Mutating a minibinder against a DUF1801 protein

The target is a DUF1801 domain-containing protein from a Chloroflexota bacterium.

Target sequence: MRGVMTQMKGKTSQSKPRDVEAYIAAAPKAVQTLLNELRQVIKSAAPQAKEKISYGMPSYDHHGRVAYFAGYEGHVGLYGVAHVKTAHDDEVTQYLESQSTLRFPVGQRLPVALIRKLIEARVKENEAERP

Starting binder sequence: MIEKKDPKGFIELIKEVIANGSKEEFYEELEEIPDEEFIEKFEAFIKKDFEDELEKLMEENPNNKELIFALLMIFQDAYELRRRRERRRRKR

All structures and effects on binding described here are computed predictions, not laboratory measurements.

1. What does Y27R + M73R, in helices 2 and 4, do to the starting binder? It is predicted to weaken binding greatly, so the starting design remains the reference, the best so far. Binder Y27 lay against target Q99, and M73 against target Y68 and Y79. The mutant cannot be placed reliably on the target. Burying a charge among those rings may be costly, but either arginine could be responsible.

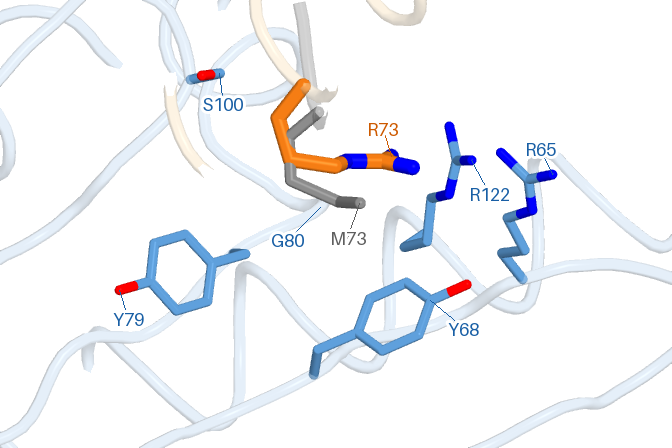
M73R with target R65, Y68 and Y79, showing the old side chain in gray, the new one in orange and target residues in blue. Each close-up shows one of several predicted models, with close polar atoms joined by dashes; some don't hold up in repeat predictions, and the text doesn't count them.

2. How does A70Q + Q76F, both in helix 4, fare? The modelled interface improves, making this the new reference. Binder position 70 trades a backbone hydrogen bond with target S100 for a hydrogen bond to target E97. Position 76 gives up its hydrogen bond to target R65 and rests against that residue and target Y55. A phenyl ring suits such flat side chains, though either mutation may supply the gain.

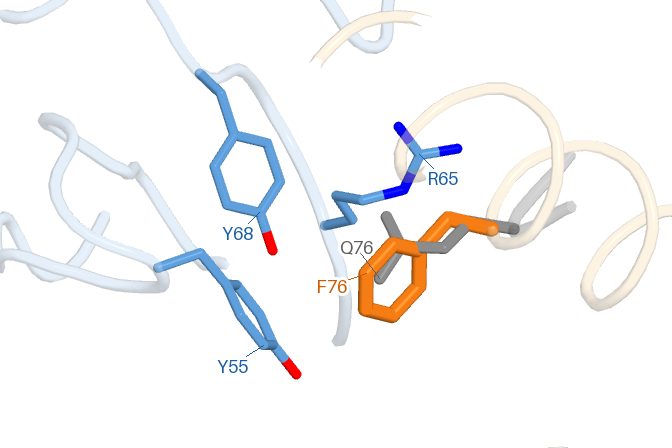
Q76F with target Y55, R65 and Y68.

3. What follows from E66R + M73L in the same helix? The mutant scores far below the reference. Binder E66 touched target Y72 and hydrogen-bonded to target H75, whereas arginine only grazes them. Leucine at 73 keeps target Y79 but loses target M57 and Y68. These losses seem to outweigh any relief from removing a negative charge near target E97.

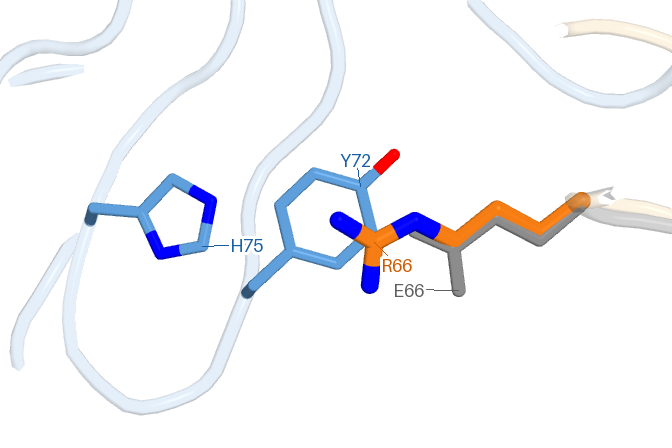
E66R with target Y72 and H75, the old binder superimposed on the new pose.

4. What about K4I + E55L, in a loop and helix 3? This pair is predicted to strengthen binding and is carried forward. Binder position 4 has no lasting target contact either way. Position 55 exchanges a salt bridge with target K16 for packing against target Y55, and binder F76 gains target Y68. More nonpolar contact with these tyrosines is a plausible cause, although E55L is not tested alone.

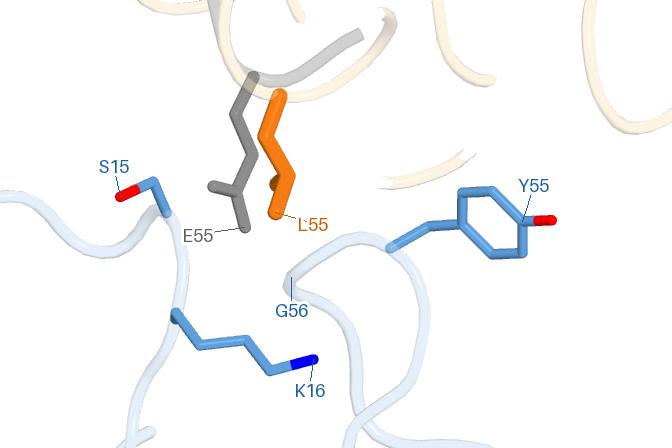
E55L with target S15, K16 and Y55.

5. Where does F69M + Q70Y, in helix 4, land? It scores below the reference. Methionine retains the contacts of binder F69 with target M57 and Y79 but loses target A70. The new tyrosine leans on target S98, which glutamine only brushed, and binder E59 picks up target S15. The added contacts bring no net benefit, and it is unclear which mutation carries the cost.

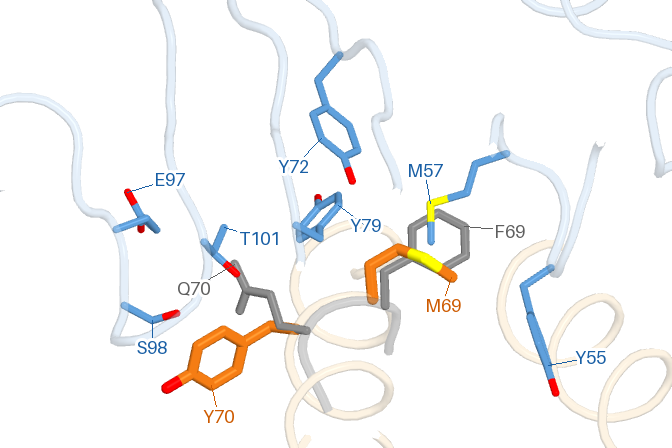
F69M + Q70Y with target M57, Y79 and S98.

6. How does helix 3 respond to I46R + E51L? The modelled interface deteriorates. Binder I46 only skimmed target Y55, and arginine finds no stable partner. Binder E51 made a salt bridge to target K16 and a hydrogen bond to the backbone of target Y55. Leucine still touches that tyrosine, but its side chain can form neither bond, a likely source of the decline. Binder F76 also loses target Y68.

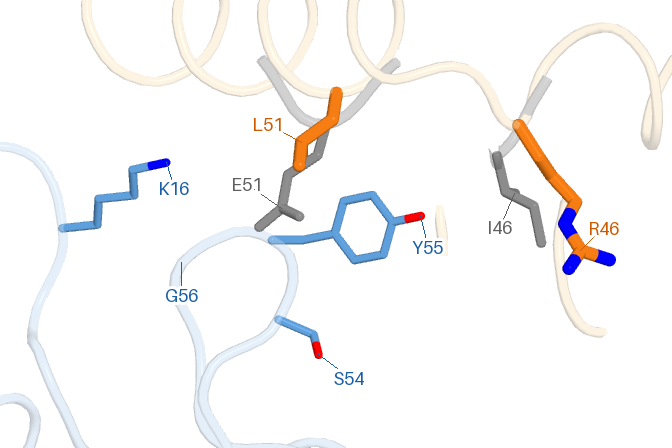
I46R + E51L with target K16, S54 and Y55.

7. What happens with Y27E + E51L, in helices 2 and 3? Predicted binding weakens sharply. Leucine again removes the polar bonds of binder E51, while glutamate at 27 hardly reaches target Q99, where tyrosine had rested. Binder F50 and F76 also lose target Y55 and Y68, respectively. The steeper fall than in mutant 6 suggests that the accompanying mutation matters too.

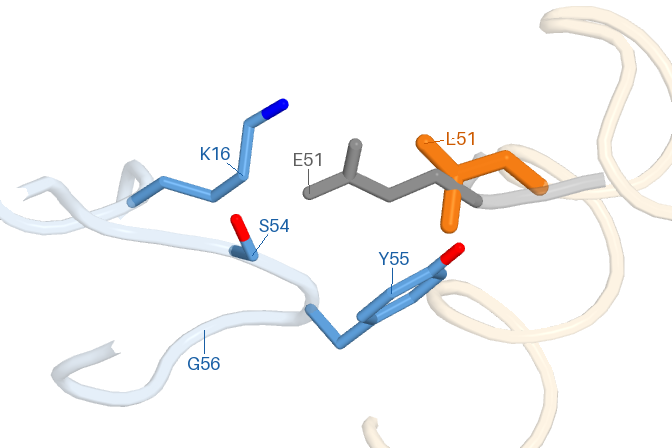
E51L with target K16, Y55 and G56.

8. What does M73A do on its own in helix 4? It scores about level with the reference, which stays in place. Methionine touched target R65, Y68 and Y79, while alanine reaches only Y79, and binder D77 loses its salt bridge to target R65. A long side chain is apparently dispensable here, so lost packing at 73 is unlikely by itself to explain mutants 1 and 3.

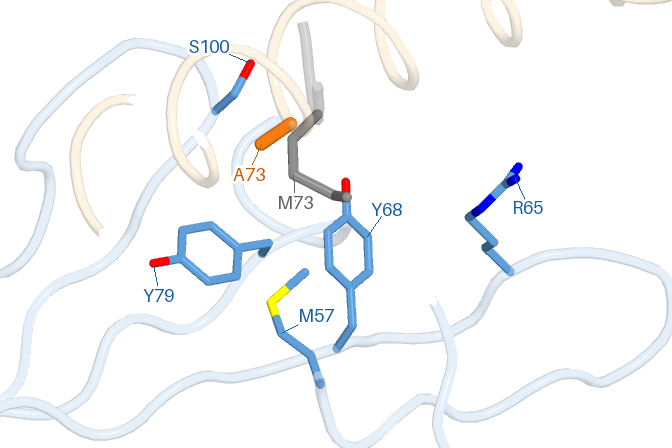
M73A with target R65, Y68 and Y79.

9. How does I46A + F69P, in helices 3 and 4, compare? Predicted binding is essentially unchanged, and the pair is not kept. Alanine drops a faint contact with target Y55, which binder F50 also loses. Proline keeps target M57 but not target A70 or Y79. Since proline also tends to strain helices, the tolerance is surprising. Binder Q70 gains a hydrogen bond to target E97 and binder D77 meets target H83, which may compensate.

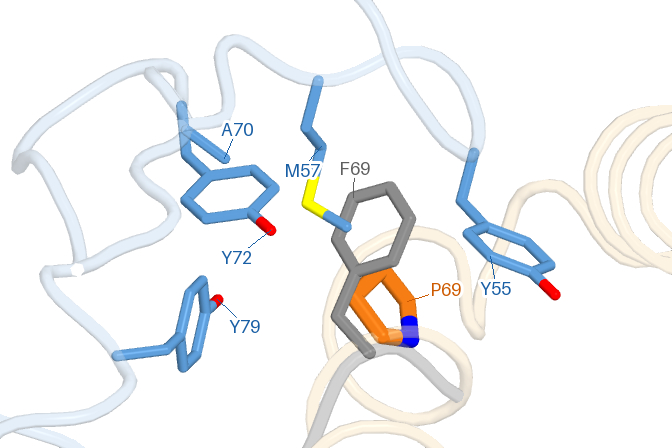
F69P with target M57, A70 and Y79.

10. What comes of L72I + E80D in helix 4? The mutant scores below the reference. Isoleucine, branched closer to the backbone, loses leucine's contact with target Y55. The shorter aspartate preserves the salt bridges to target R65 and R122, yet binder D77 loses its bonds to target R65 and S100, and F76 leaves target Y68. Side-chain shape seems to matter even when the chemistry is conserved.

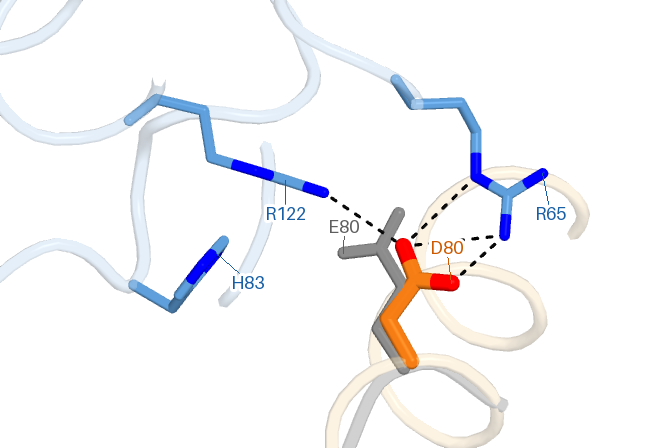
E80D with target R65, H83 and R122.

11. What is the effect of L55W + D77W, in helices 3 and 4? The modelled interface deteriorates severely. Binder L55 sat against target Y55, while D77 formed a salt bridge with target R65 and a hydrogen bond with target S100. The tryptophans may be too bulky, but no dependable bound arrangement emerges, so contacts cannot settle the cause.

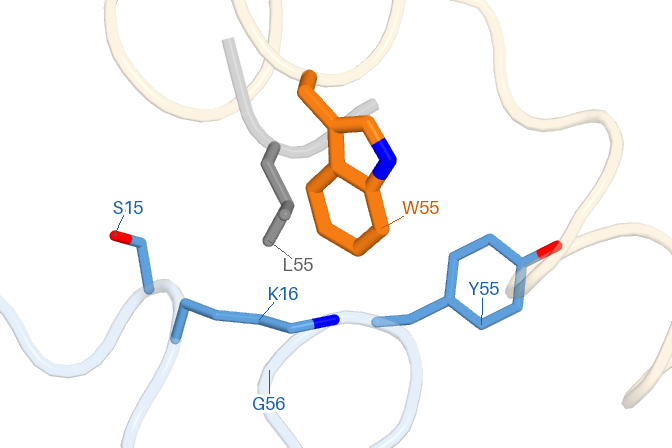
L55W with target S15, K16 and Y55, the mutant superimposed on the reference pose.

12. How does Y27H, in helix 2, turn out? It scores about the same as the reference and is not adopted. Histidine lies against target Q99 as tyrosine did and adds a hydrogen bond to it. The extra bond may gain little because it replaces bonds to water.

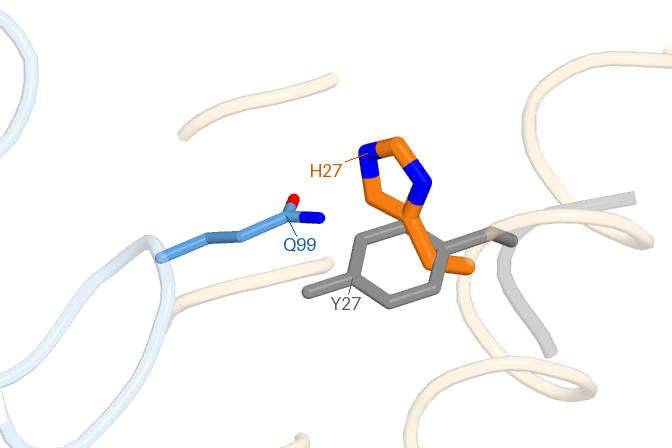
Y27H with target Q99.

13. What does F50L do in helix 3? It is predicted to strengthen binding and becomes the reference. Both phenylalanine and leucine contact target Y55, so the contacts alone do not explain the gain. The smaller leucine may fit more comfortably against that ring or within the binder itself.

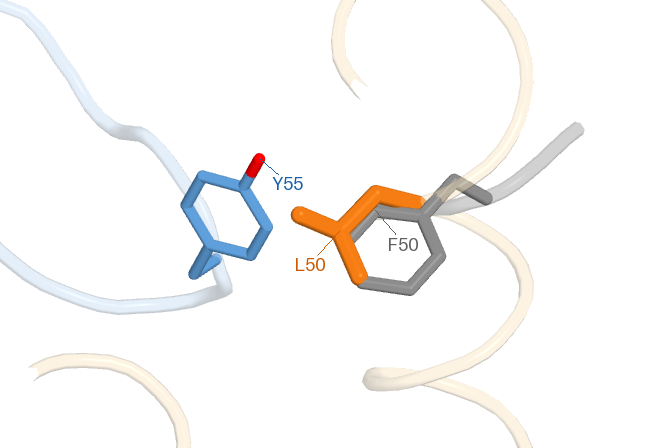
F50L with target Y55.

14. Where does F69Y + I74A, in helix 4, stand? It scores above the reference and replaces it. Tyrosine keeps target M57, A70 and Y79, and now both touches target Y55 and hydrogen-bonds to its backbone. Alanine brushes target Q99, where isoleucine had no persistent contact. Binder L55, M73 and D77 gain target S15, T101 and H83, respectively, while Y27 loses target Q99. The added hydroxyl and the reduced bulk at 74 could each help seat the helix.

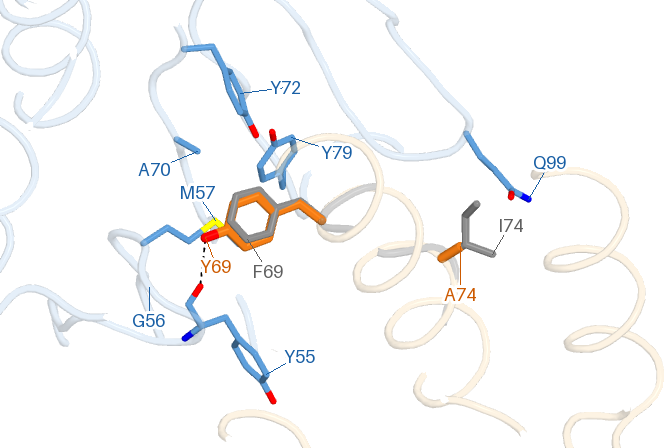
F69Y + I74A with target Y55, M57, Y79 and Q99.

15. What about E37D + K65R, in helices 3 and 4? Predicted binding holds steady, and the reference is retained. Binder position 37 has no regular target contact in either form. Binder K65 grazed target Q14, whereas arginine rests on target Y72 and hydrogen-bonds to the backbone of target G71. That gain may be offset as binder L55 loses target S15 and binder R87 loses target P131.

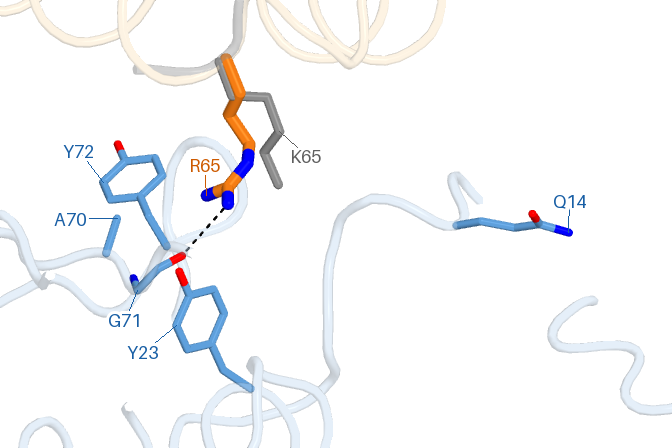
K65R with target Q14, G71 and Y72.

16. How does helix 4 take A74L + R84K? The modelled interface deteriorates. Leucine makes only glancing contact with target Q99 and S100. Lysine keeps arginine's contact with target E129 and avoids its closeness to the positive target R122. However, binder E51, L55 and M73 lose target S54, S15 and T101, respectively, suggesting a looser fit across the site.

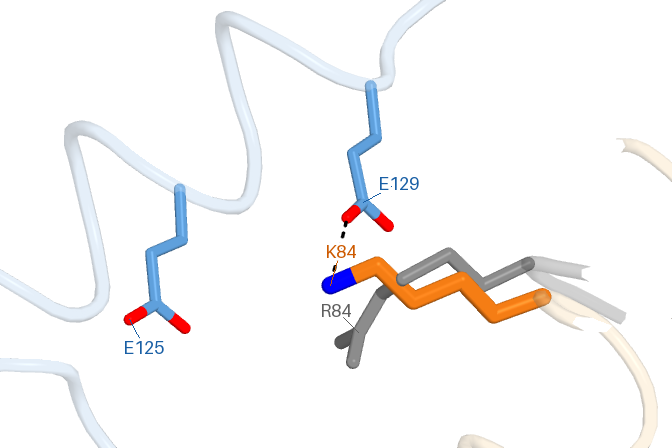
R84K with target E125 and E129.

17. What results from A74S + R87E, also in helix 4? The pair is predicted to weaken binding. Serine swaps a marginal contact with target Q99 for one with target S100. Binder R87 hydrogen-bonded to the backbone of target E129 and lay against target P131; glutamate instead puts a negative charge near E129. Repulsion probably contributes, though binder L50, E51 and Y69 also lose target Y55, S54 and Y79, respectively.

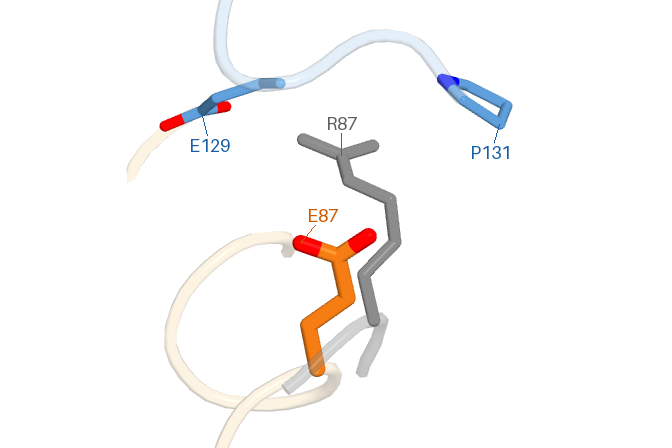
R87E with target E129 and P131.

18. How does I46A + D77L, in helices 3 and 4, fare? It scores far below the reference. Alanine loses a slight touch on target Y55, and leucine gives up the links of binder D77 to target R65, H83 and S100. The binder shifts, and its E51 salt bridge to target K16 breaks. Since I46A is tolerated in mutant 9, losing aspartate from this polar patch is the likelier cause.

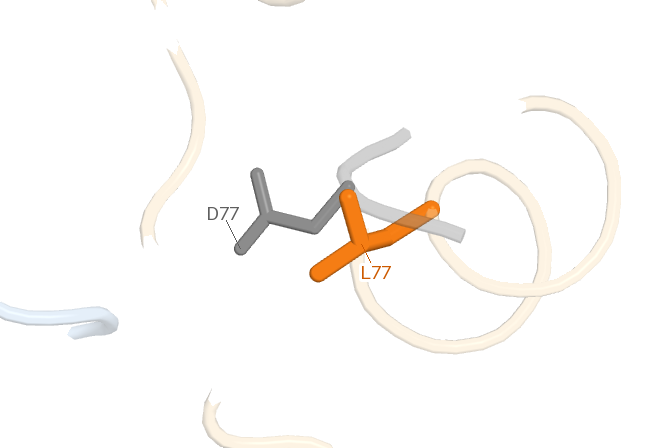
D77L with the old binder superimposed on the new pose and no target residue near enough to draw.

19. What does E51L + Q70N, in helices 3 and 4, do? It is predicted to weaken binding greatly. Leucine still touches target Y55 but loses the bond to its backbone, the salt bridge to target K16 and the contact with target S54. Asparagine replaces glutamine's packing on target S98 and T101 with hydrogen bonds to target Y79 and T101. These apparently fail to compensate, and binder L50 and Y69 also lose target Y55 and Y79, respectively.

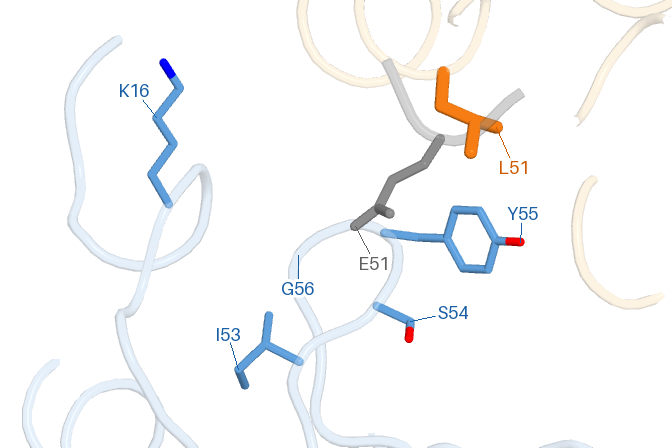
E51L with target K16, I53, S54 and Y55.

The best design overall is mutant 14, which carries K4I + F50L + E55L + F69Y + A70Q + I74A + Q76F. It scores far above the starting binder, and its interface is predicted with confidence.

Final binder sequence: MIEIKDPKGFIELIKEVIANGSKEEFYEELEEIPDEEFIEKFEAFIKKDLEDELLKLMEENPNNKELIYQLLMAFFDAYELRRRRERRRRKR

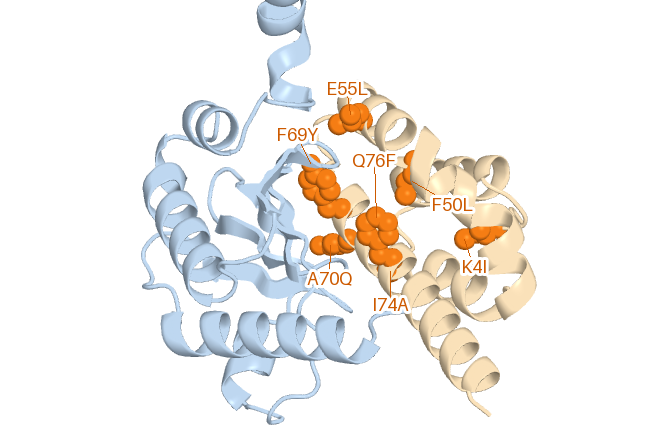
The final complex, with the target in pale blue, the binder in pale orange and side chains that differ from the start as orange spheres.

The predictions favor a binder whose helices 3 and 4 surround target Y55 with nonpolar and aromatic side chains: leucines at 50, 54, 55 and 72, tyrosine at 69 and phenylalanine at 76. Binder Y69 also bonds to the target backbone and reaches target M57 and Y79, while F76 extends to target R65 and Y68. Glutamine at binder position 70 and alanine at 74 suit the neighboring target stretch from S98 to T101. Of the retained mutations, only F50L is shown to help by itself.

Around this core, the predictions favor complementary polar groups. Binder E51 pairs with target K16 and the Y55 backbone, and every mutant containing E51L scores below its reference. Binder D77 engages target R65, H83 and S100, binder E80 bridges target R65 and R122, binder E66 bonds to target H75, and binder R87 bonds to the backbone of target E129. There is some freedom at binder positions 27 and 73, which accept histidine and alanine, respectively.

The changes to avoid are inferred from paired mutations, so each is tentative. On the binder, the predictions disfavor leucine at 51, hydrophobic replacements at 77, charge reversals at 66 or 87, charged residues at 27 or 73, and isoleucine at 72 combined with a shorter acid at 80.